Side-chain replacements in an antibody Fv designed against an archaeal toxin

The starting design was an antibody Fv modelled against the helices and an adjoining strand of its target, the cytotoxic translational repressor of a toxin-antitoxin stability system from Euryarchaeota. All structures and binding outcomes described here were computed, not measured.

Target sequence: MSPYRVQYTHRADRDLEKLPREIARKVVSAIHQIRDDPYQFIKKMKASNPDHPVYSLRVRRDVRALLSIHDDLLIIHVLEIEHRKQAYRDF

Starting design: VH: QVQLQESGPGLVKPSQTLSLTCSFSGFSLSSSSFIVGWIRQPSGKGLEWLAHIYWDDDKYYNPSLKSRLTISKDTSKNQVSLKITSVTAADTAVYFCAHIDQYTSAIAYWGQGTLVTVSS VL: DIQMTQSTSSLSASVGDRVTITCRASQSVFINLNWYQQKPGKAVKLLIYYASRLQSGVPSRFSGSGSGTDYTLTISSLQQEDFATYFCQQKFLRRYTFGQGTKLEIK

Predicted starting complex, target first:
């Protein structure tokens, strides 16, 4: 019905600032695009606490967002952005 | 109810340092996650964001003014301050402090503003 | 940096009119767009956040819409107290930018 609101933790904002600006925009865009049905696009992380599950959204081969989803408030809470330092030749 | 009040010198001479203080009621800098920012408006002109400070003392400055700006907080006095060094007539404006919602980036609480005039 | 443009600086209207004020971003702001009302001698008032969500205490005649780069604030039936200057604002990566403002004047 209503799309989820996206909220960034201070940690997530700092993680985004470390990325090249174009990649940061892609991350923000990807999270924005899943707001209507986030569960269709995210993967539950096995190691997360069952009472406070953490999900991941793959944005690029080397970039993912870690999220918590609060269904009662309709909030996607962006916890952090992971960037793997790998060189890729084909983009 | 959250309220913000600016305090400033009114008149500052060129080349001096402009000091502004924002005092808060209705929330505490020591007990909450907050973002407090400073915005200015020259007479008849648009708003210009200057700087903001987070609860964990992280700070961000408008890059065009960064070398002249210092933002700080004093949690024991429940105050946030802004200093602008080496002022000129171009710094004449109404100065607002603001409480910024981290998630929406909305500014639900503004001070009423304080006029600072830079004049010989 | 993302520039916010309000192409109309001044707009004349009468009480009862439907008024639309526009704001264009130089890049998509992903509905992270807020609207404010400024009157002389009064504190600035938040009207709309997330492009379309009405702030508590704001009359329902105010509404917001838009996506991508193009956003609007609508007043469905203008009241005497609505004559003011209206600003849009966005944030990306901790940089806050404002539109230049649209002054709404009584005809």
């Amino acid at each position: 019905m209503s799309p989820y609101r996206v909220q960034y933790t201070h940690r997530a904002d700092r993680d985004l600032e470390k990325l090249p600006r174009e990649i940061a925009r892609k991350v923000v865009s990807a999270i924005h695009q899943i707001r209507d049905d986030p569960y269709q696009f995210i993967k539950k992380m096995k190691a997360s606490n069952p009472d406070h599950p953490v999900y991941s959204l793959r944005v690029r081969r080397d970039v993912r967002a870690l999220l918590s989803i609060h269904d009662d408030l309709l909030i996607i809470h962006v916890l952090e952005i992971e960037h793997r330092k790998q060189a890729y030749r084909d983009f | 109810q959250v309220q913000l009040q600016e305090s400033g010198p009114g008149l500052v001479k060129p080349s001096q340092t402009l000091s502004l203080t924002c005092s808060f009621s209705g929330f505490s800098l020591s007990s909450s996650s907050f973002i407090v920012g400073w915005i200015r408006q020259p007479s008849g002109k648009g708003l210009e964001w200057l700087a903001h400070i987070y609860w964990d003392d992280d700070k961000y400055y408008n890059p065009s003014l960064k070398s002249r700006l210092t933002i700080s907080k004093d949690t024991s006095k429940n105050q946030v301050s802004l200093k602008i060094t080496s002022v000129t007539a171009a710094d004449t404006a109404v100065y607002f402090c603001a409480h910024i919602d981290q998630y929406t980036s909305a500014i639900a609480y503004w001070g009423q503003g304080t006029l600072v005039t830079v004049s010989s | 940096d993302i520039q916010m443009t309000q192409s109309t600086s001044s707009l004349s209207a009468s009480v009862g009119d439907r008024v639309t004020i526009t704001c264009r971003a130089s890049q998509s702001v992903f509905i992270n767009l807020n609207w404010y009302q400024q009157k002389p001698g009064k504190a600035v008032k938040l009207l709309i956040y997330y492009a379309s969500r009405l702030q508590s205490g704001v009359p329902s005649r105010f509404s917001g819409s838009g996506s991508g780069t193009d956003y609007t604030l609508t007043i469905s039936s203008l009241q005497q107290e609505d004559f003011a200057t209206y600003f849009c604002q966005q944030k990306f990566l901790r940089r806050y930018t404002f539109g230049q403002g649209t002054k709404l004047e009584i005809k």

Residues were numbered sequentially along each chain, not by an antibody convention. In the heavy chain, CDR-H2 gathered around target His10 and Arg14, while CDR-H3 met the strand at target Gln7 and Tyr8. The light chain covered the helical surface from target Asp13 to His32 and reached target Arg5 and Val6 through CDR-L2. Each variant was built on and compared with the current lead, initially this design.

Light R95S, in CDR-L3, left predicted binding essentially unchanged and was not kept. Neither arginine nor serine held a steady contact with the target, and a new contact between light Phe92 and target Arg21 brought no evident benefit.

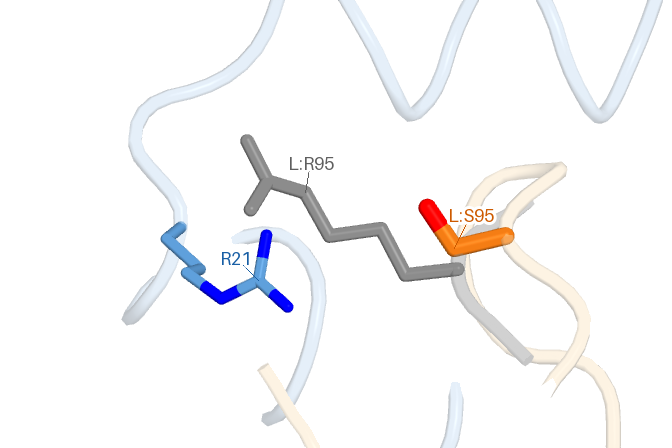
Light R95S is shown with target Arg21, the old side chain in gray, the new one in orange and the target in blue. Only one of the repeated predictions is pictured each time, with dashes for its possible hydrogen bonds; the description keeps to bonds found in a majority of the models.

Heavy D56T with light S28E came out far behind in the prediction. Heavy Asp56 had made a hydrogen bond to target His10 and a salt bridge with Arg14, and the backbone of light Ser28 had bonded to target Arg25. The variant could not be placed reliably. Losing the salt bridge was a plausible cause, but the two replacements were not separated.

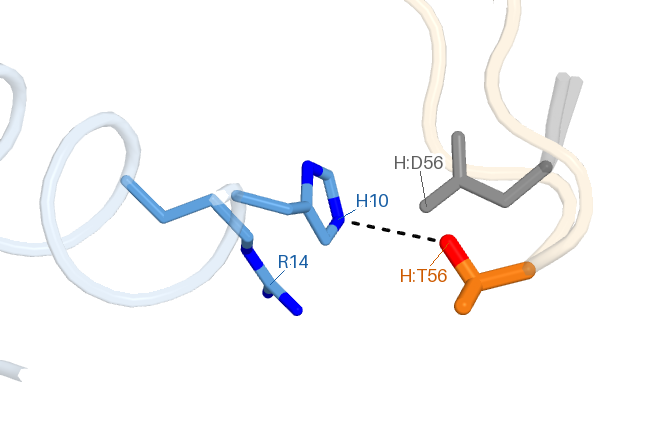
Heavy D56T is shown with target His10 and Arg14.

Light S28W, in CDR-L1, was predicted to bind far more weakly. Tryptophan could in principle have kept the backbone hydrogen bond to target Arg25, yet no dependable complex emerged. Its bulky ring may have disturbed the loop.

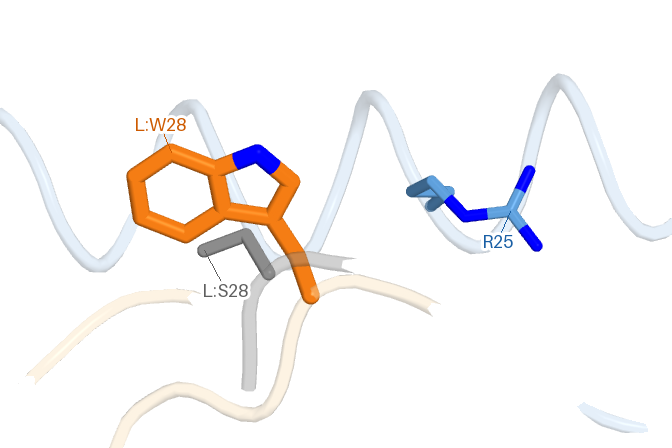
Light S28W is shown with target Arg25.

Light F30I, in the same loop, gave a large predicted loss. The phenylalanine had rested against target Val28, Ser29 and His32, and with isoleucine the binding geometry became uncertain. A branched aliphatic group apparently could not stand in for a flat ring on this helix face.

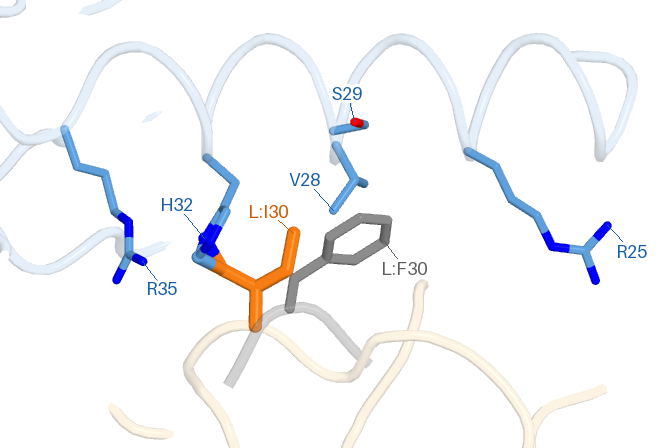
Light F30I is shown with target Arg25, Val28, Ser29, His32 and Arg35.

Heavy Y60R, in CDR-H2, was predicted to bind far more tightly and became the current lead. Tyrosine had only grazed target Glu17, whereas arginine lay against it and formed a salt bridge. Light Phe92 also gained contact with target Arg21, and light Arg94 with target Arg14. The likeliest source of the gain was the pairing of a long, positive side chain with the glutamate.

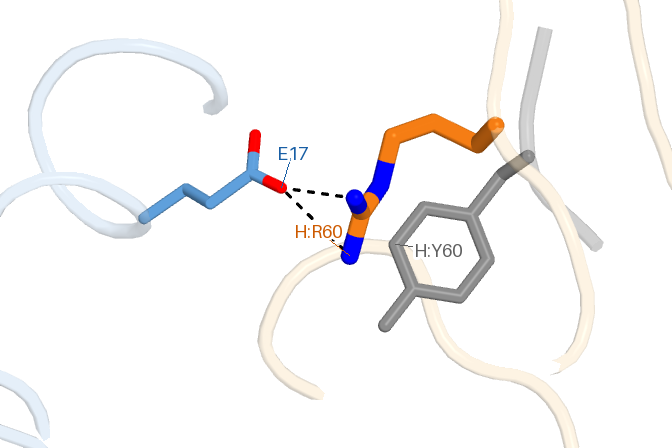
Heavy Y60R is shown with target Glu17.

Light R94Y, in CDR-L3, made a much poorer predicted binder. The arginine had touched target Asp13 and Arg14 and formed its own salt bridge with Glu17. Neutral tyrosine left the Fv without a well-defined position, suggesting that this acidic patch needed the light-chain charge even with heavy Arg60 present.

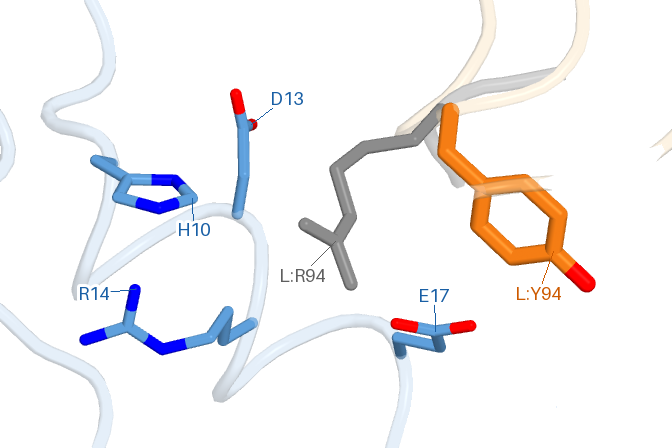
Light R94Y, laid onto the earlier design's pose, is shown with target His10, Asp13, Arg14 and Glu17.

Heavy Y103R together with light F92M was expected to hurt greatly. In CDR-H3, heavy Tyr103 had lain against target Gln7 and Tyr8, while in CDR-L3 light Phe92 had covered target Arg21, Ala24 and Arg25. Two aromatic rings went at once and the resulting model was unreliable, so neither replacement could be blamed alone.

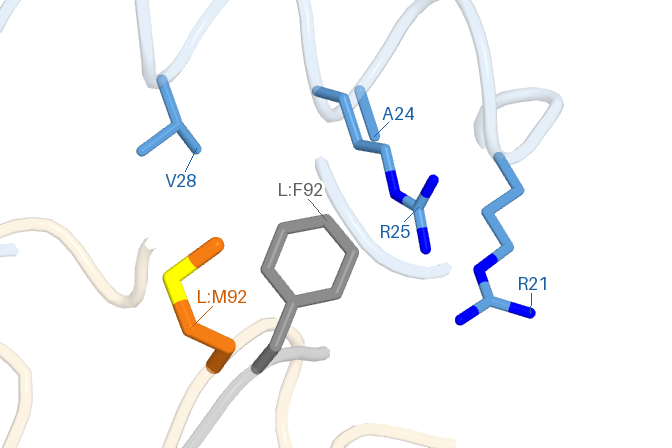
Light F92M is shown with target Arg21, Ala24, Arg25 and Val28.

Heavy Y54F, in CDR-H2, fell far behind in the prediction. The tyrosine had leaned on target His10, and removing just its hydroxyl left the complex poorly defined. No hydrogen bond from that hydroxyl to the target had been seen, so the contacts did not explain the loss.

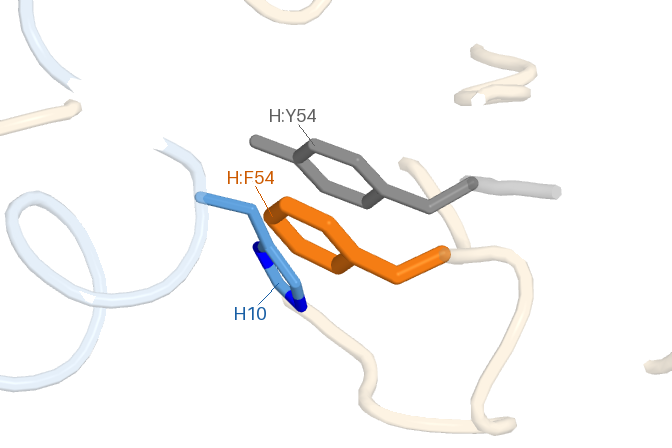
Heavy Y54F is shown with target His10.

Heavy D58G, in the same loop, brought a large predicted loss. In the current lead the aspartate simply rested against target His10, although in the starting design it had also hydrogen-bonded to it and paired with target Arg14. Glycine gave no trustworthy placement, perhaps because it removed the side chain and loosened the loop.

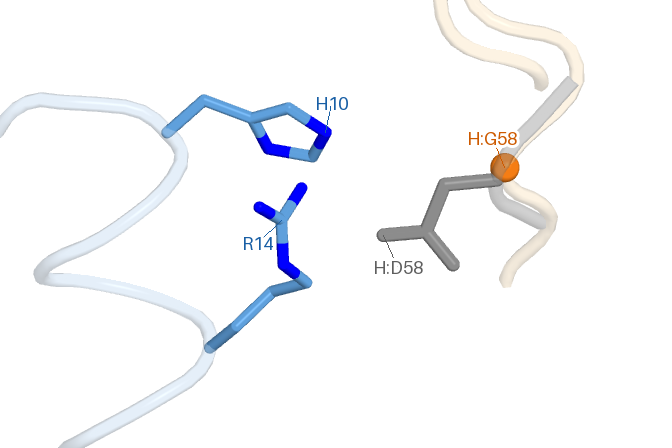
Heavy D58G, laid onto the earlier design's pose, is shown with target His10 and Arg14.

The pair heavy Y54S and light Q27T was predicted to bind much more weakly. It removed the ring beside target His10 and shortened the CDR-L1 glutamine that had lain along target Arg25 and hydrogen-bonded to it. The new contacts could not be established. Given the result for heavy Y54F, the heavy-chain replacement might have sufficed.

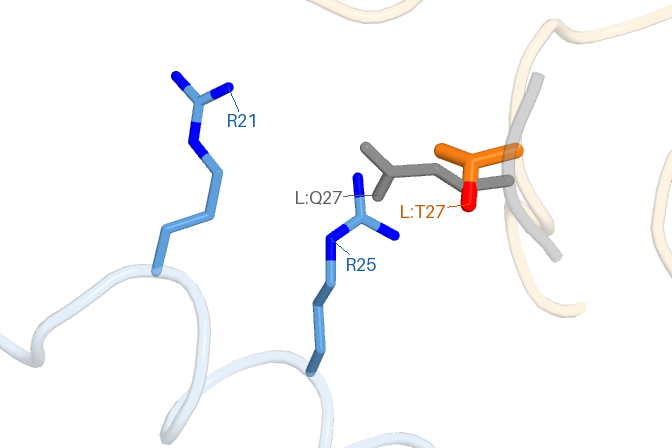
Light Q27T is shown with target Arg21 and Arg25.

Heavy Y103S came out ahead in the prediction and joined heavy Y60R in the current lead. Serine kept the contact with target Gln7 and gave up that with Tyr8, while light Phe30 gained a backbone hydrogen bond to target His32. The ring was evidently dispensable, and the Fv may have settled a little differently without it.

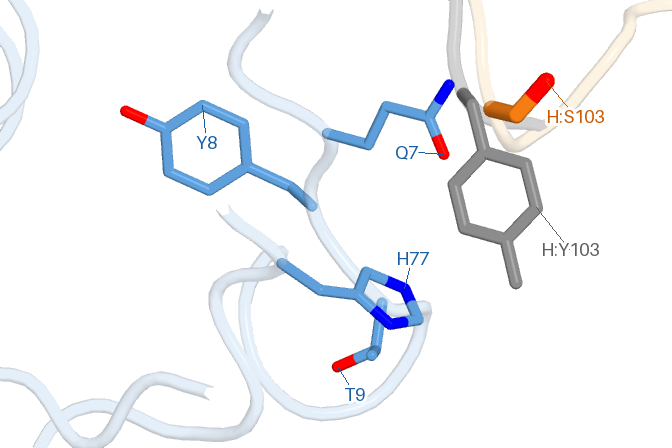
Heavy Y103S is shown with target Gln7, Tyr8, Thr9 and His77.

Heavy T104I with light I31M made a better predicted binder, and both were carried forward. In CDR-H3, the threonine had made no steady contact, and isoleucine just reached target Arg5. In CDR-L1, methionine traded firm contact with target His32 for glancing ones with His32 and Arg35. Heavy Ser103 gained a backbone hydrogen bond to target Arg5, while that between light Phe30 and target His32 disappeared. These small shifts did not clearly explain the gain, and neither replacement was tested alone.

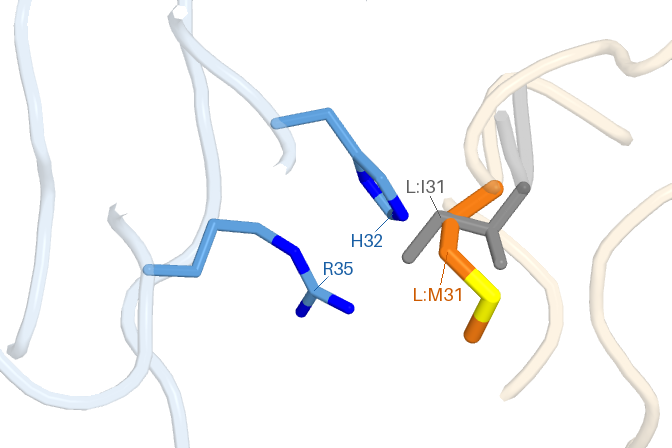
Light I31M is shown with target His32 and Arg35.

Combining heavy D56Q and D58Y was expected to hurt severely. Both aspartates had met target His10, and heavy Asp56 had supplied the salt bridge to target Arg14. No convincing arrangement remained, plausibly because the loop had lost two negative charges beside an arginine, though added bulk could also have contributed.

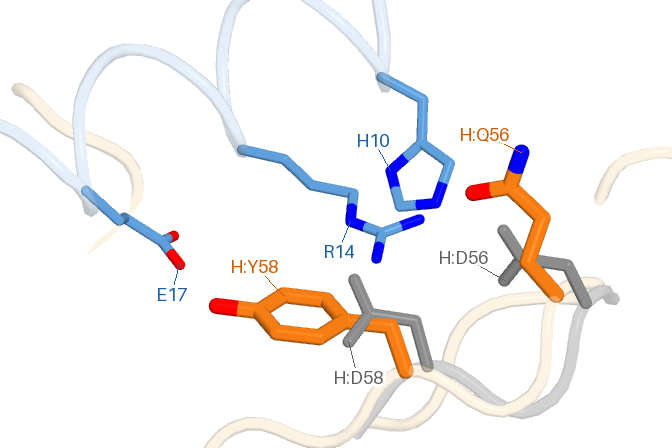
Heavy D58Y and D56Q, laid onto the earlier design's pose, are shown with target His10, Arg14 and Glu17.

Heavy D58Q was a far poorer predicted binder. Where aspartate had sat against target His10, glutamine left the docking in doubt. Polarity alone therefore seemed insufficient, pointing to a need for the charge, the short length or both.

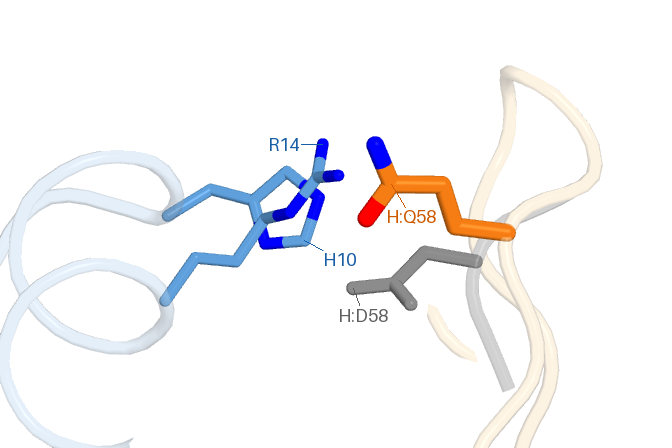
Heavy D58Q, laid onto the earlier design's pose, is shown with target His10 and Arg14.

Heavy Y54N with light F30I produced a large predicted loss. The variant lacked both the ring at target His10 and the ring spanning target Arg25, Val28, Ser29 and His32, and its orientation was unresolved. This agreed with the earlier single replacements at both positions.

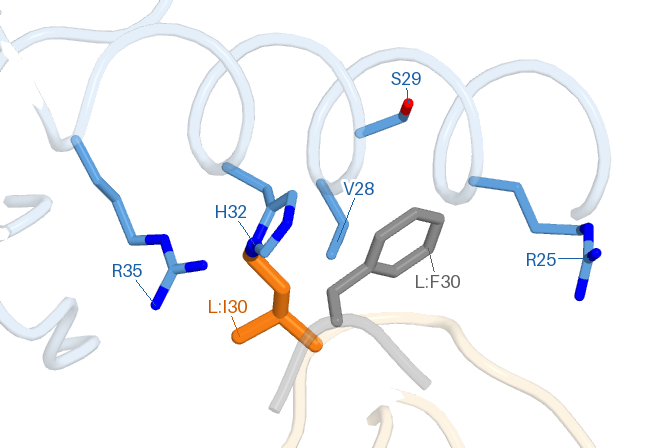
Light F30I is shown with target Arg25, Val28, Ser29, His32 and Arg35.

Heavy S103F came out about level in the prediction and was not adopted. Phenylalanine retained the backbone hydrogen bond to target Arg5 and reached Ile75, while heavy Gln102 gained a backbone hydrogen bond to target Gln7. Since a ring was tolerated here, the earlier gain with serine was unlikely to reflect small size alone.

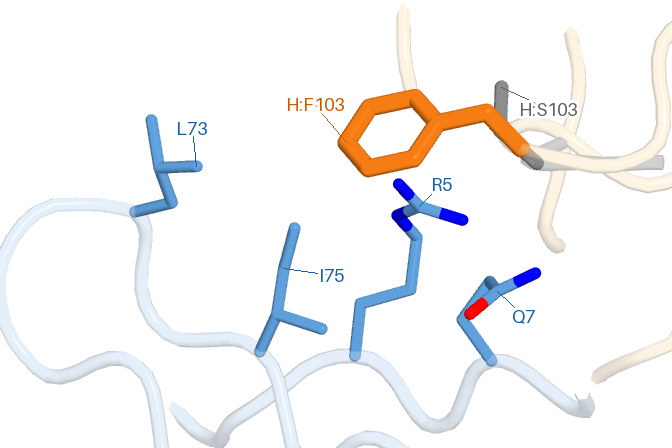
Heavy S103F is shown with target Arg5, Gln7, Leu73 and Ile75.

Heavy D58T was predicted to bind more weakly. Threonine still rested on target His10, and new contacts appeared elsewhere: a salt bridge from light Asp1 to target Arg21, closer contact of light Met31 with target His32, and a hydrogen bond from light Arg94 to target His10. These did not account for the loss. It was milder than with glycine or glutamine, suggesting that a short side chain preserved the fit while the negative charge still mattered.

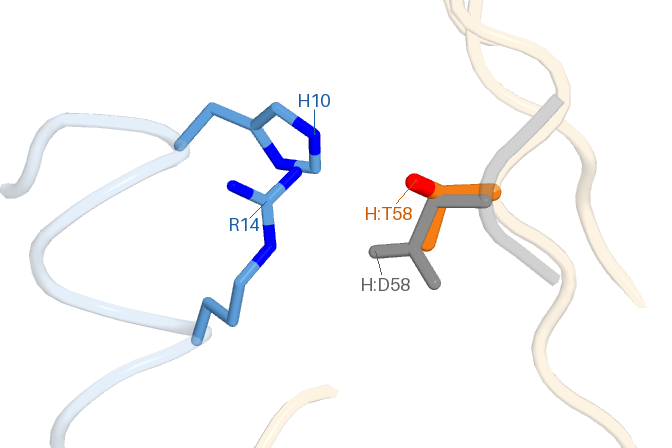
Heavy D58T is shown with target His10 and Arg14.

The best design overall carried heavy Y60R, Y103S and T104I with light I31M. It was predicted to bind far more tightly than the starting design, through a confidently modelled interface.

Final design: VH: QVQLQESGPGLVKPSQTLSLTCSFSGFSLSSSSFIVGWIRQPSGKGLEWLAHIYWDDDKRYNPSLKSRLTISKDTSKNQVSLKITSVTAADTAVYFCAHIDQSISAIAYWGQGTLVTVSS VL: DIQMTQSTSSLSASVGDRVTITCRASQSVFMNLNWYQQKPGKAVKLLIYYASRLQSGVPSRFSGSGSGTDYTLTISSLQQEDFATYFCQQKFLRRYTFGQGTKLEIK

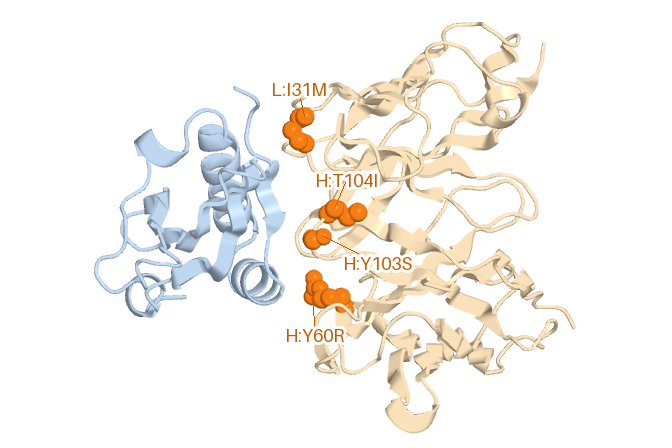
The whole final complex is shown with the target in pale blue, the binder in pale orange and the side chains that differ from the start as orange spheres.

Taken together, the predictions favored complementary charges along the target helix bearing His10 to Glu17. Heavy Arg60 and light Arg94 both paired with target Glu17, light Lys91 with target Asp13, and heavy Asp56 with target Arg14. Around target His10, they favored tyrosine at heavy 54 and aspartate at heavy 58, alongside the untested heavy Trp55. Farther along, they favored an aromatic ring at light 30 and serine over bulky tryptophan at light 28. Light Gln27 and Phe92 also met the region around target Arg25, but were replaced only in pairs, so their individual importance remained uncertain.

The target strand was held by heavy Gln102, a backbone hydrogen bond at heavy 103, and light Tyr49, Tyr50 and Arg53. There was room for variation at heavy 103, which accepted serine or phenylalanine, at light 95, and jointly at heavy 104 and light 31. The changes to avoid were neutralizing the CDR-H2 aspartates or light Arg94, crowding light 28, and replacing heavy Tyr54 or light Phe30, where even seemingly conservative choices brought large predicted losses.